The target is a bacterial STAS/SEC14 domain-containing protein, or possibly one domain of it. Its site combines several helices with a loop near the C-terminus. The binder is a nanobody, numbered sequentially along its chain. All structures and outcomes here are computed predictions, not measurements.

Target sequence: MTTVRVETEISFDKLLKAVEQLSQNDLEQLMNQVLALQARHKAPSLPKDESDLMLKISQGLPSETRKRLGKLVARRQEEKLTPEEHQELLRLTDLLEKSDAERMKHISELARIRGVSIEVLMEELGISQCAHA

Starting nanobody: EVQLVESGGGLVQAGGFLRLSCELRGSDVDKYAMAWFRQAPGKEREFVAGMNAYGGSTEFVKGRFTISRDNAKSTVYLQMSSLKPEDTAIYFCARGTRGWLGGSPDGYPYWGRGTQVTVSS

In silico complex, binder last:
């Protein structure tokens, strides 16, 4: 196992205060990472195919890519988008849609394995609840 | 080219109701996540309600706001009831990806220009 240790002492209260400062996008990313961490901790207690699917479902577009997409969308709404930025927006939009399609494939397979509808599984995983502000 | 056109906003008394419409041009309304966001002056856009292509829906303002769609008209609706002055905002329609309903504006590449809703006391 390769680890990089970044040693700092921070109380849980200070951690919570730092979390309170996050943007909505960063907060959603944190929630997704917590879900992925919980999935890894539970993986030894699940069948391998289900644990693999849960890890794949917890992954998404990198946070920096999502932030860049959001900036480009905002610039388009302000009518400040350059031609180069427009091409980047198209590429990132395609990447987002491809990432979602892969994620939905894994969700569909897990729903089949568990014998529930896609809607029920997404609620159980908290994916639709990621819409909380 | 994907275009979203909101309508139905206006001035309404507290306790009243409104129905917002969002016409989606250049895309199927039932193939993608559709969401409503709102933005009050000086605040960030916040998620109000959404529905995805798989039948999932989420309403942040439970019991008062309901999202629905009409595929034949390529239109998504936000039915707003029991309106309060704090609901005053510009309401935006957004189209996301196929199945994802997120509360972050960053997950929605397509937006309308918004429609103003003003709730007087």
């Amino acid at each position: 196992m390769t680890t990089v240790r970044v040693e700092t002492e921070i109380s849980f209260d200070k951690l919570l205060k730092a979390v309170e400062q996050l943007s909505q996008n960063d907060l959603e990313q944190l929630m997704n990472q917590v879900l992925a961490l919980q999935a890894r901790h539970k993986a030894p207690s699940l069948p391998k195919d289900e644990s693999d699917l849960m890890l794949k479902i917890s992954q998404g577009l990198p946070s920096e890519t999502r932030k860049r997409l959001g900036k480009l969308v905002a610039r388009r709404q302000e009518e400040k988008l350059t031609p180069e930025e427009h091409q980047e927006l198209l590429r990132l939009t395609d990447l987002l849609e491809k990432s979602d399609a892969e994620r939905m494939k894994h969700i569909s397979e897990l729903a089949r394995i568990r014998g529930v509808s896609i809607e029920v599984l997404m609620e159980e995983l908290g994916i639709s609840q990621c819409a909380h502000a | 080219e994907v275009q979203l056109v909101e309508s139905g906003g206006g001035l309404v008394q507290a306790g009243g109701f409104l129905r917002l419409s969002c016409e989606l041009r250049g895309s199927d309304v039932d193939k993608y996540a559709m969401a409503w966001f709102r933005q009050a002056p000086g605040k960030e856009r916040e998620f109000v309600a959404g529905m995805n292509a798989y039948g999932g829906s989420t309403e942040f303002v439970k019991g008062r706001f309901t999202i629905s769609r009409d595929n034949a008209k390529s239109t998504v609706y936000l039915q707003m009831s029991s309106l309060k002055p704090e609901d005053t905002a510009i309401y935006f329609c957004a189209r996301g990806t196929r199945g994802w309903l997120g509360g972050s504006p960053d997950g929605y590449p397509y937006w309308g220009r918004g429609t103003q809703v003003t709730v007087s006391s």

Initially, the binder's CDR3 loop makes most of the contacts. Its Thr97 hydrogen-bonds to target Asp100, and its Trp100 rests against target Arg103 and Ile127. From CDR2, Tyr54 meets target Met104 and Ile118.

## Round 1

Q: Could you tell me whether Y32W+Y54M+G99D+G107N improves predicted affinity?

A: No, it drops sharply, and no reliable pose emerges. In the parent sequence, Tyr54 lies against target Met104 and Ile118, and Gly99's backbone bonds to target Asp100, while Tyr32 and Gly107 only graze the target. Losing the ring or placing an acid beside Asp100 could hurt, but neither is tested alone.

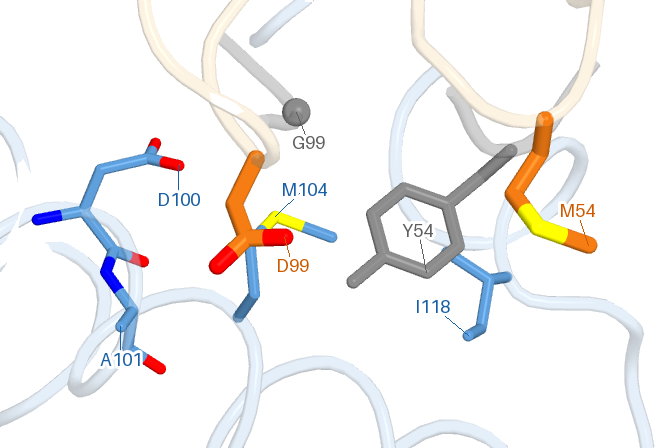
Y54M+G99D overlaid on the earlier pose near target Asp100, Met104 and Ile118, with old side chains gray, new ones orange and target residues blue. Throughout, dashed lines are the polar contacts of just the one model drawn; the discussion ignores those that don't recur across predictions.

## Round 2

Q: Is the R98L+G103L variant predicted to bind more strongly?

A: No, it appears to bind more weakly, with no dependable pose. Binder Arg98 and Gly103 use their backbones to bond to target Asp100 and Glu28, respectively. Leucine keeps those backbone atoms, but replacing a flexible glycine may distort CDR3.

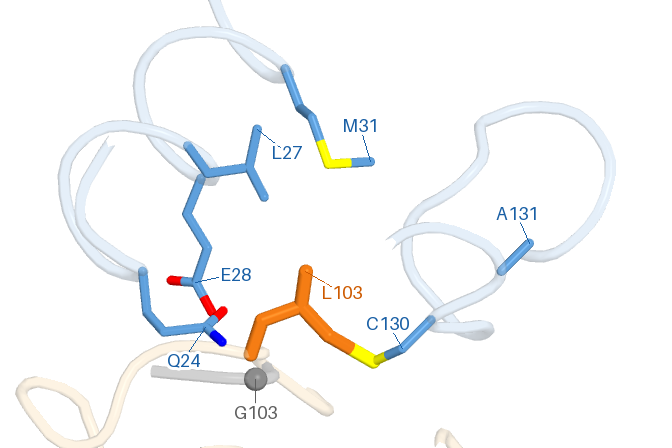
G103L near target Gln24, Glu28 and Met31.

## Round 3

Q: Suppose G56Y+R98K+D106N+G107D were present. Would predicted binding be poorer?

A: No, better, and this becomes the parent sequence. In CDR2, Gly56 merely brushes target Glu119, whereas Tyr56 covers Glu119, Met122 and Glu123. In CDR3, Asp107 forms a salt bridge with target Arg66, Asn106 leaves target Asn25 for Arg66, and Lys98 keeps the backbone bond to target Asp100. The new ring and charge pair plausibly outweigh lost contacts with target Thr93 and Gln77, though the credit cannot be divided.

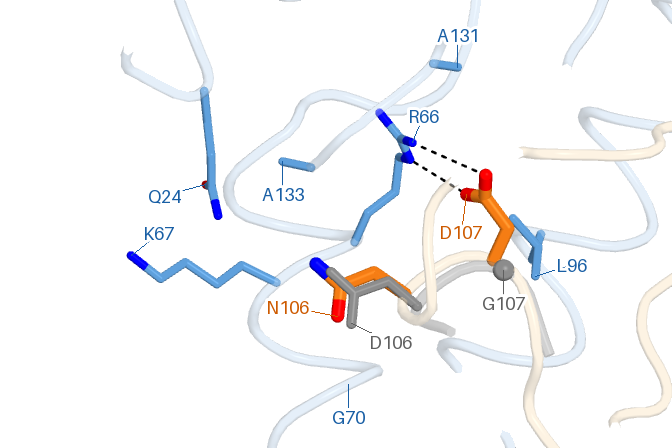
D106N+G107D near target Arg66, Lys67 and Leu96.

## Round 4

Q: Does Y54D+G103Y+N106Q+Y110M improve modelled affinity?

A: No, it falls steeply, and the pose is uncertain. Asp54 puts a charge where a ring meets hydrophobic target Met104 and Ile118, and Tyr103 adds bulk where glycine now skirts the target's C-terminal loop. Binder Asn106 and Tyr110, which touch target Arg66 and Arg76, change too, so the cause is unresolved.

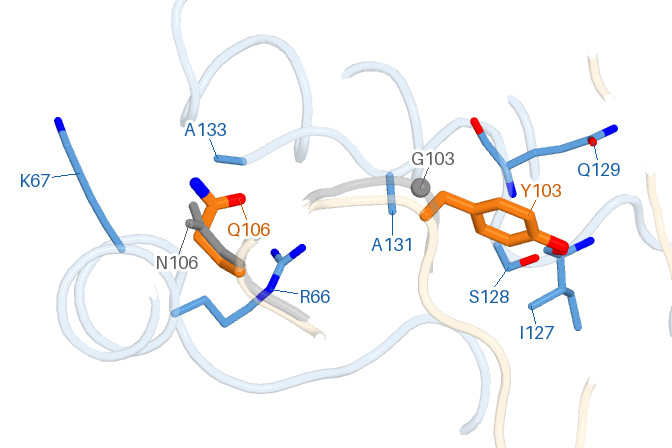
G103Y+N106Q overlaid on the earlier pose near target Arg66, Ser128 and Gln129.

## Round 5

Q: Is the Y56G+G103I+D107Y+P109D variant expected to bind more strongly?

A: No, it appears far weaker and cannot be placed reliably. It removes the binder's Tyr56 ring, the charge that pairs with target Arg66, and Pro109, which sits on target Thr93 and Leu96. Ile103 also replaces a flexible glycine. Any of these could contribute.

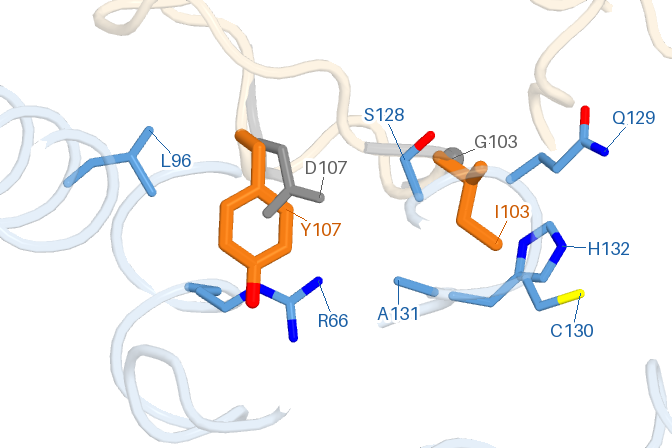
G103I+D107Y overlaid on the earlier pose near target Arg66, Leu96 and Ser128.

## Round 6

Q: With Y32N+W100E+L101N+P109R, would this be a poorer binder in the prediction?

A: Yes, much poorer, with no settled pose. Binder Trp100 lies against target Arg103 and Ile127, and glutamate would swap its broad ring for a charge near target Asp100. That is a plausible cause, but Pro109's nonpolar surface also goes, along with Leu101, whose backbone bonds to target Ser128, and the peripheral Tyr32.

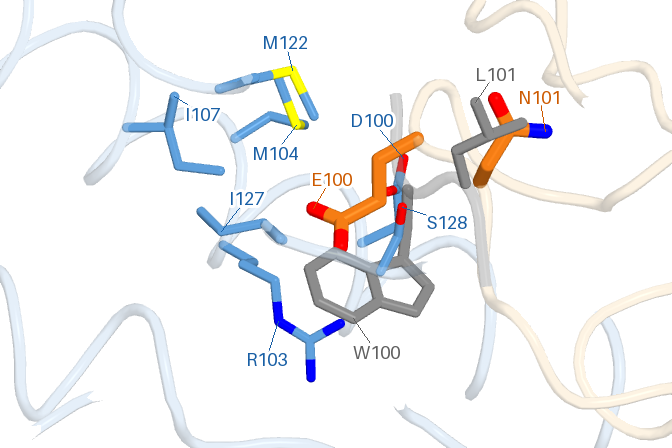
W100E+L101N overlaid on the earlier pose near target Asp100, Arg103 and Ile127.

## Round 7

Q: Could you tell me whether T58R improves computed affinity?

A: No, it holds about steady, and the change is not kept. In CDR2, Thr58 has no lasting contact, while Arg58 reaches target Ser128 and hydrogen-bonds to its backbone. Fixing a long, flexible side chain in place may cost about what the bond earns.

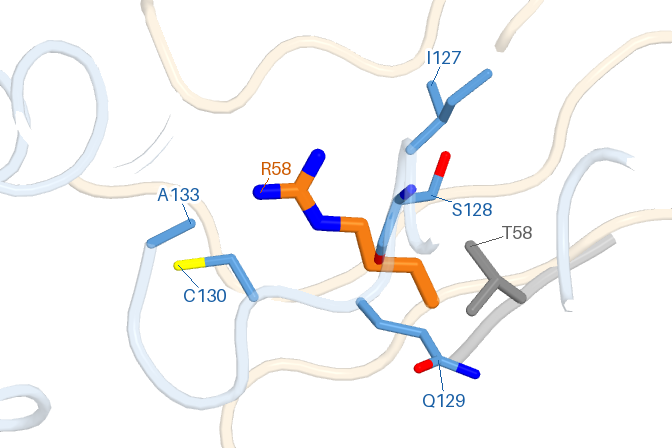
T58R near target Ile127, Ser128 and Gln129.

## Round 8

Q: Is the Y56G+S104L+D107Y+P109D variant predicted to bind more strongly?

A: No, it appears much weaker, without a trustworthy pose. Binder Ser104 only skims target Arg66, and the other changes repeat round 5. Gly103 is intact this time, so suspicion falls on the shared loss of Tyr56, Asp107 and Pro109, though Leu104 is not cleared.

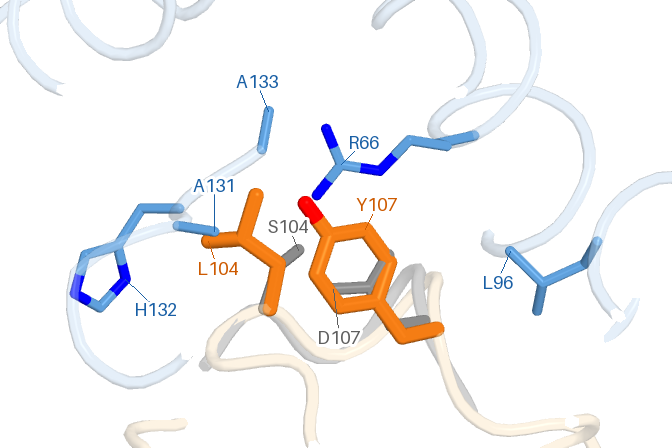
S104L+D107Y overlaid on the earlier pose near target Arg66, Leu96 and Ala131.

## Round 9

Q: Suppose G102I were present. Would modelled binding be poorer?

A: Yes, poorer. In CDR3, Gly102 grazes target Ser128, and isoleucine adds only glancing contacts with Arg66, Cys130 and Ala131. Binder Tyr110 and Trp111 regain target Thr93 and Gln77, so the contacts do not explain the decline. The loop may need glycine's freedom here.

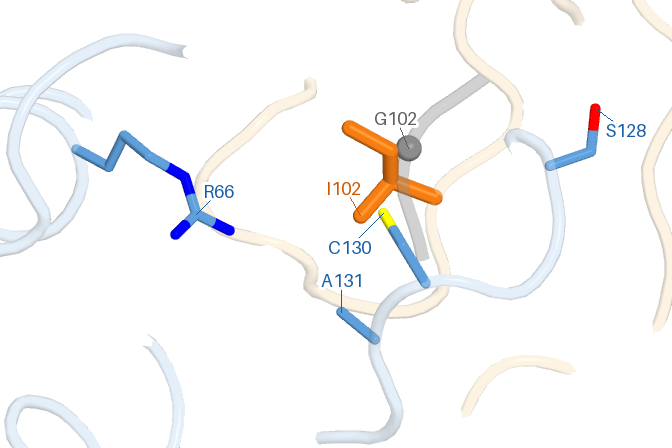
G102I near target Arg66, Ser128, Cys130 and Ala131.

## Round 10

Q: Does N52G+Y56L+G99R+G102K raise predicted affinity?

A: No, it drops heavily, leaving no credible pose. Leu56 offers less surface than tyrosine, and Asn52's light touch on target Met122 is given up. CDR3 also loses two glycines, including Gly99, whose backbone bonds to target Asp100. Lost packing and a stiffer loop may both matter.

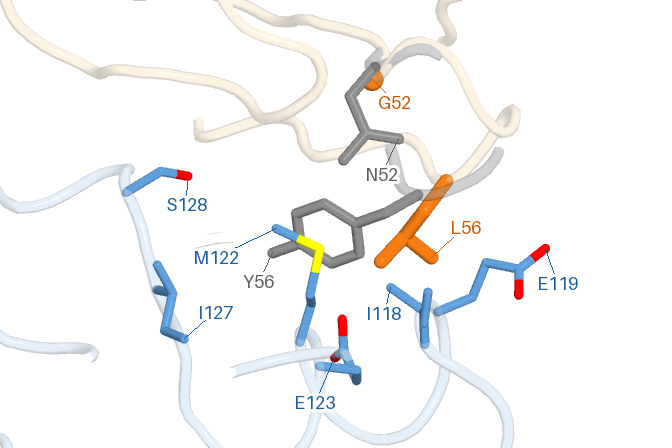
Y56L+N52G overlaid on the earlier pose near target Glu119, Met122 and Glu123.

## Round 11

Q: Is the A53P variant expected to bind more strongly?

A: Yes, it appears stronger and becomes the parent sequence. Neither residue at this CDR2 position makes steady target contact. Elsewhere, binder Trp100 gains target Ile107, while binder residues 98 to 100 lose their backbone bonds to target Asp100. Proline may help indirectly by setting the shape of CDR2.

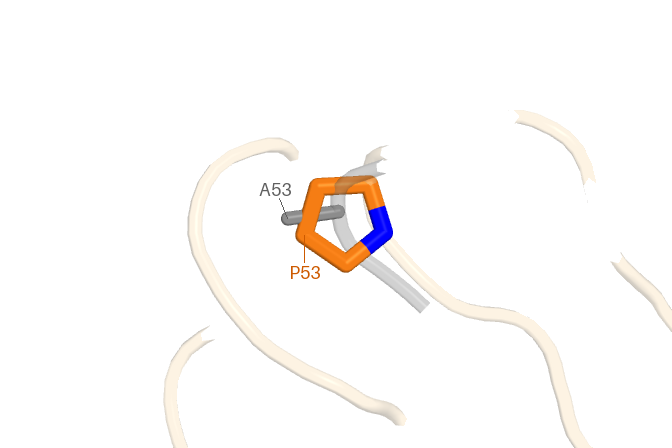
A53P, with no target residue close enough to draw.

## Round 12

Q: With Y56K, would predicted binding be poorer?

A: Yes, far poorer. Binder Tyr56 covers target Glu119, Met122 and Glu123 and now hydrogen-bonds to Ser128. Lysine keeps Glu119 and forms a salt bridge with Glu123, but loses Met122 and Ser128, while binder Trp100 slips off target Ile107. Despite some new framework contacts, this single change suggests the ring's coverage is worth more than a charge pair.

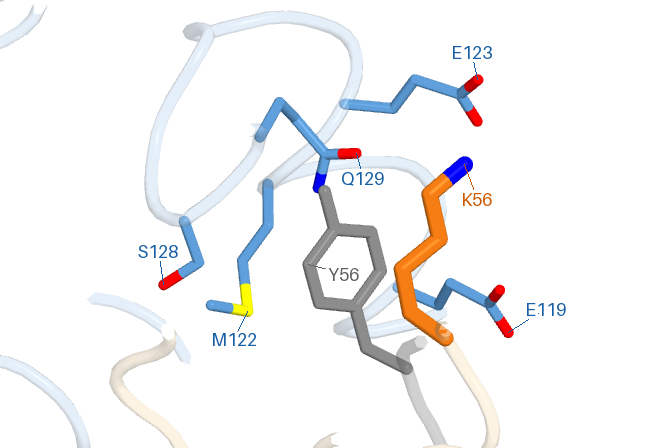
Y56K near target Glu119, Met122, Glu123 and Ser128.

## Round 13

Q: Could you tell me whether Y56G+T58A improves modelled affinity?

A: No, it drops sharply. Binder Gly56 only brushes target Ser128, and Ala58 settles against target Cys130. Binder Tyr54 picks up target Met122, but Trp100 loses its packing against target Asp100. Given round 12, the missing Tyr56 ring is the likelier cause.

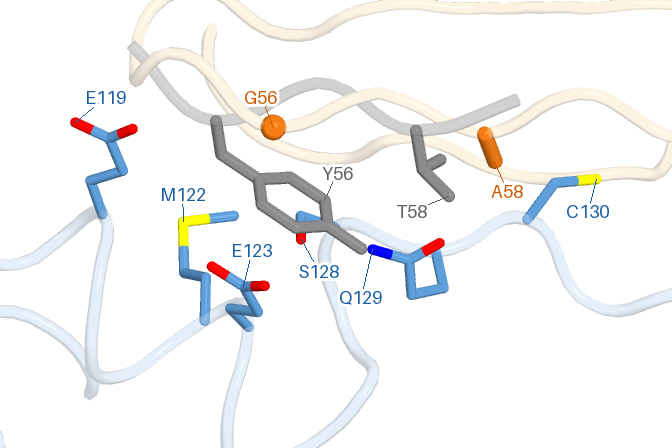
Y56G+T58A near target Glu119, Met122, Ser128 and Cys130.

## Round 14

Q: Is the A33S+G55S variant predicted to bind more strongly?

A: Yes, it appears stronger, and both changes enter the parent sequence. Position 33 in CDR1 makes no steady contact either way, and Ser55 in CDR2 skims target Glu119 as glycine does. Binder Trp100 gains target Ile57, while binder Gly112 loses a backbone bond to target Gln77. Any benefit looks indirect.

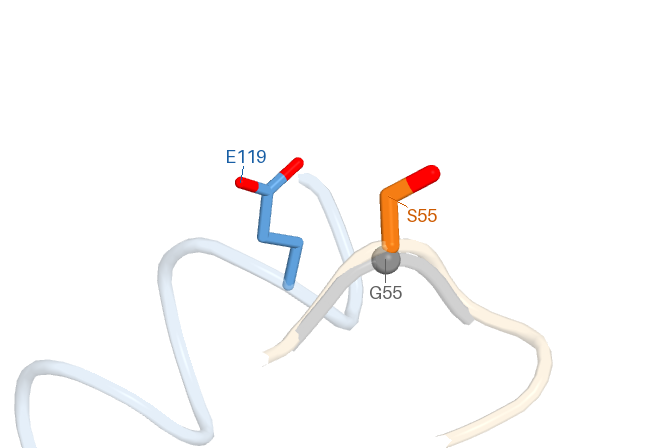
G55S beside target Glu119.

## Round 15

Q: Suppose S55G+S57R+E59Y+Y110E were present. Would computed binding be poorer?

A: No, better, and these changes are kept. In CDR3, Glu110 turns tyrosine's packing against target Arg76 into a salt bridge. In CDR2, Arg57 and Tyr59 have no steady contacts, and the restored Gly55 still grazes target Glu119. Binder Thr58 and Leu101 gain contacts with target Ser128, and Phe60 with Cys130. The salt bridge is an appealing explanation, but it is not isolated.

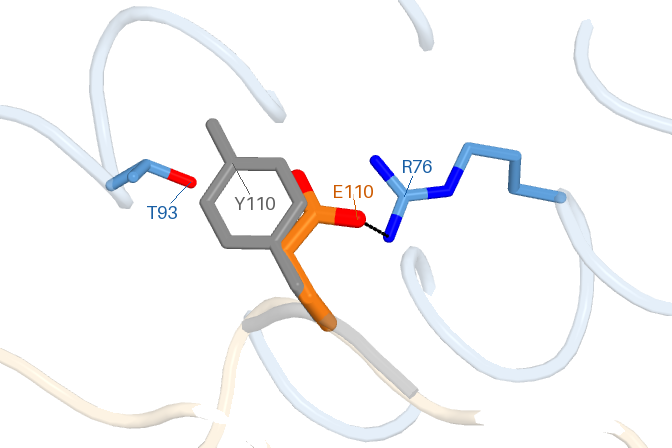
Y110E near target Arg76 and Thr93.

## What the target favors

The round 15 design is the best overall, with a confidently modelled interface and far better predicted binding than the start.

Final nanobody: EVQLVESGGGLVQAGGFLRLSCELRGSDVDKYSMAWFRQAPGKEREFVAGMNPYGYRTYFVKGRFTISRDNAKSTVYLQMSSLKPEDTAIYFCARGTKGWLGGSPNDYPEWGRGTQVTVSS

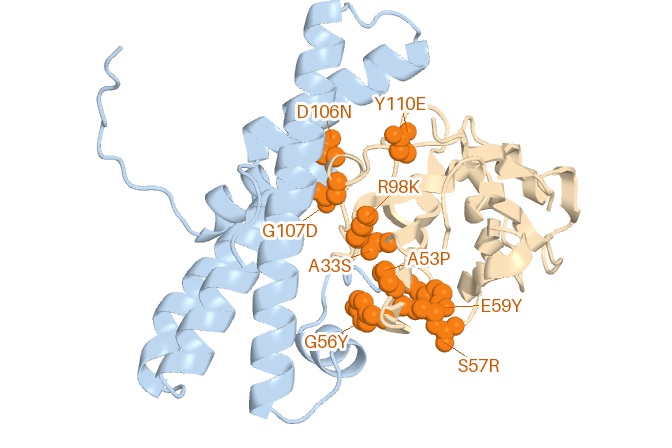
The final complex, with the target pale blue, the binder pale orange and side chains that differ from the start as orange spheres.

The predictions favor aromatic rings on the target's partly hydrophobic surface. Binder Tyr56, the best supported, spans target Glu119, Met122, Glu123 and Ile127. Trp100 lies among target Ile57, Arg103, Met104, Ile107 and Ile127, and Tyr54 covers Met104 and Ile118, though neither ring is tested alone.

They also favor acids at binder positions 107 and 110, facing target Arg66 and Arg76, although both arrive with other changes and Asp107 sits near the like-charged target Glu28. Binder Pro53 seems to help through loop shape, while Pro109 rests on target Thr93 and Leu96, and Thr97 hydrogen-bonds to target Asp100.

The predictions argue against trading Tyr56 for a charge or a smaller residue, and against bulk at Gly102. Replacing Gly99, Gly103 or Pro109 also looks risky, though only in combined changes. An added hydrogen bond or salt bridge does not by itself ensure better predicted binding.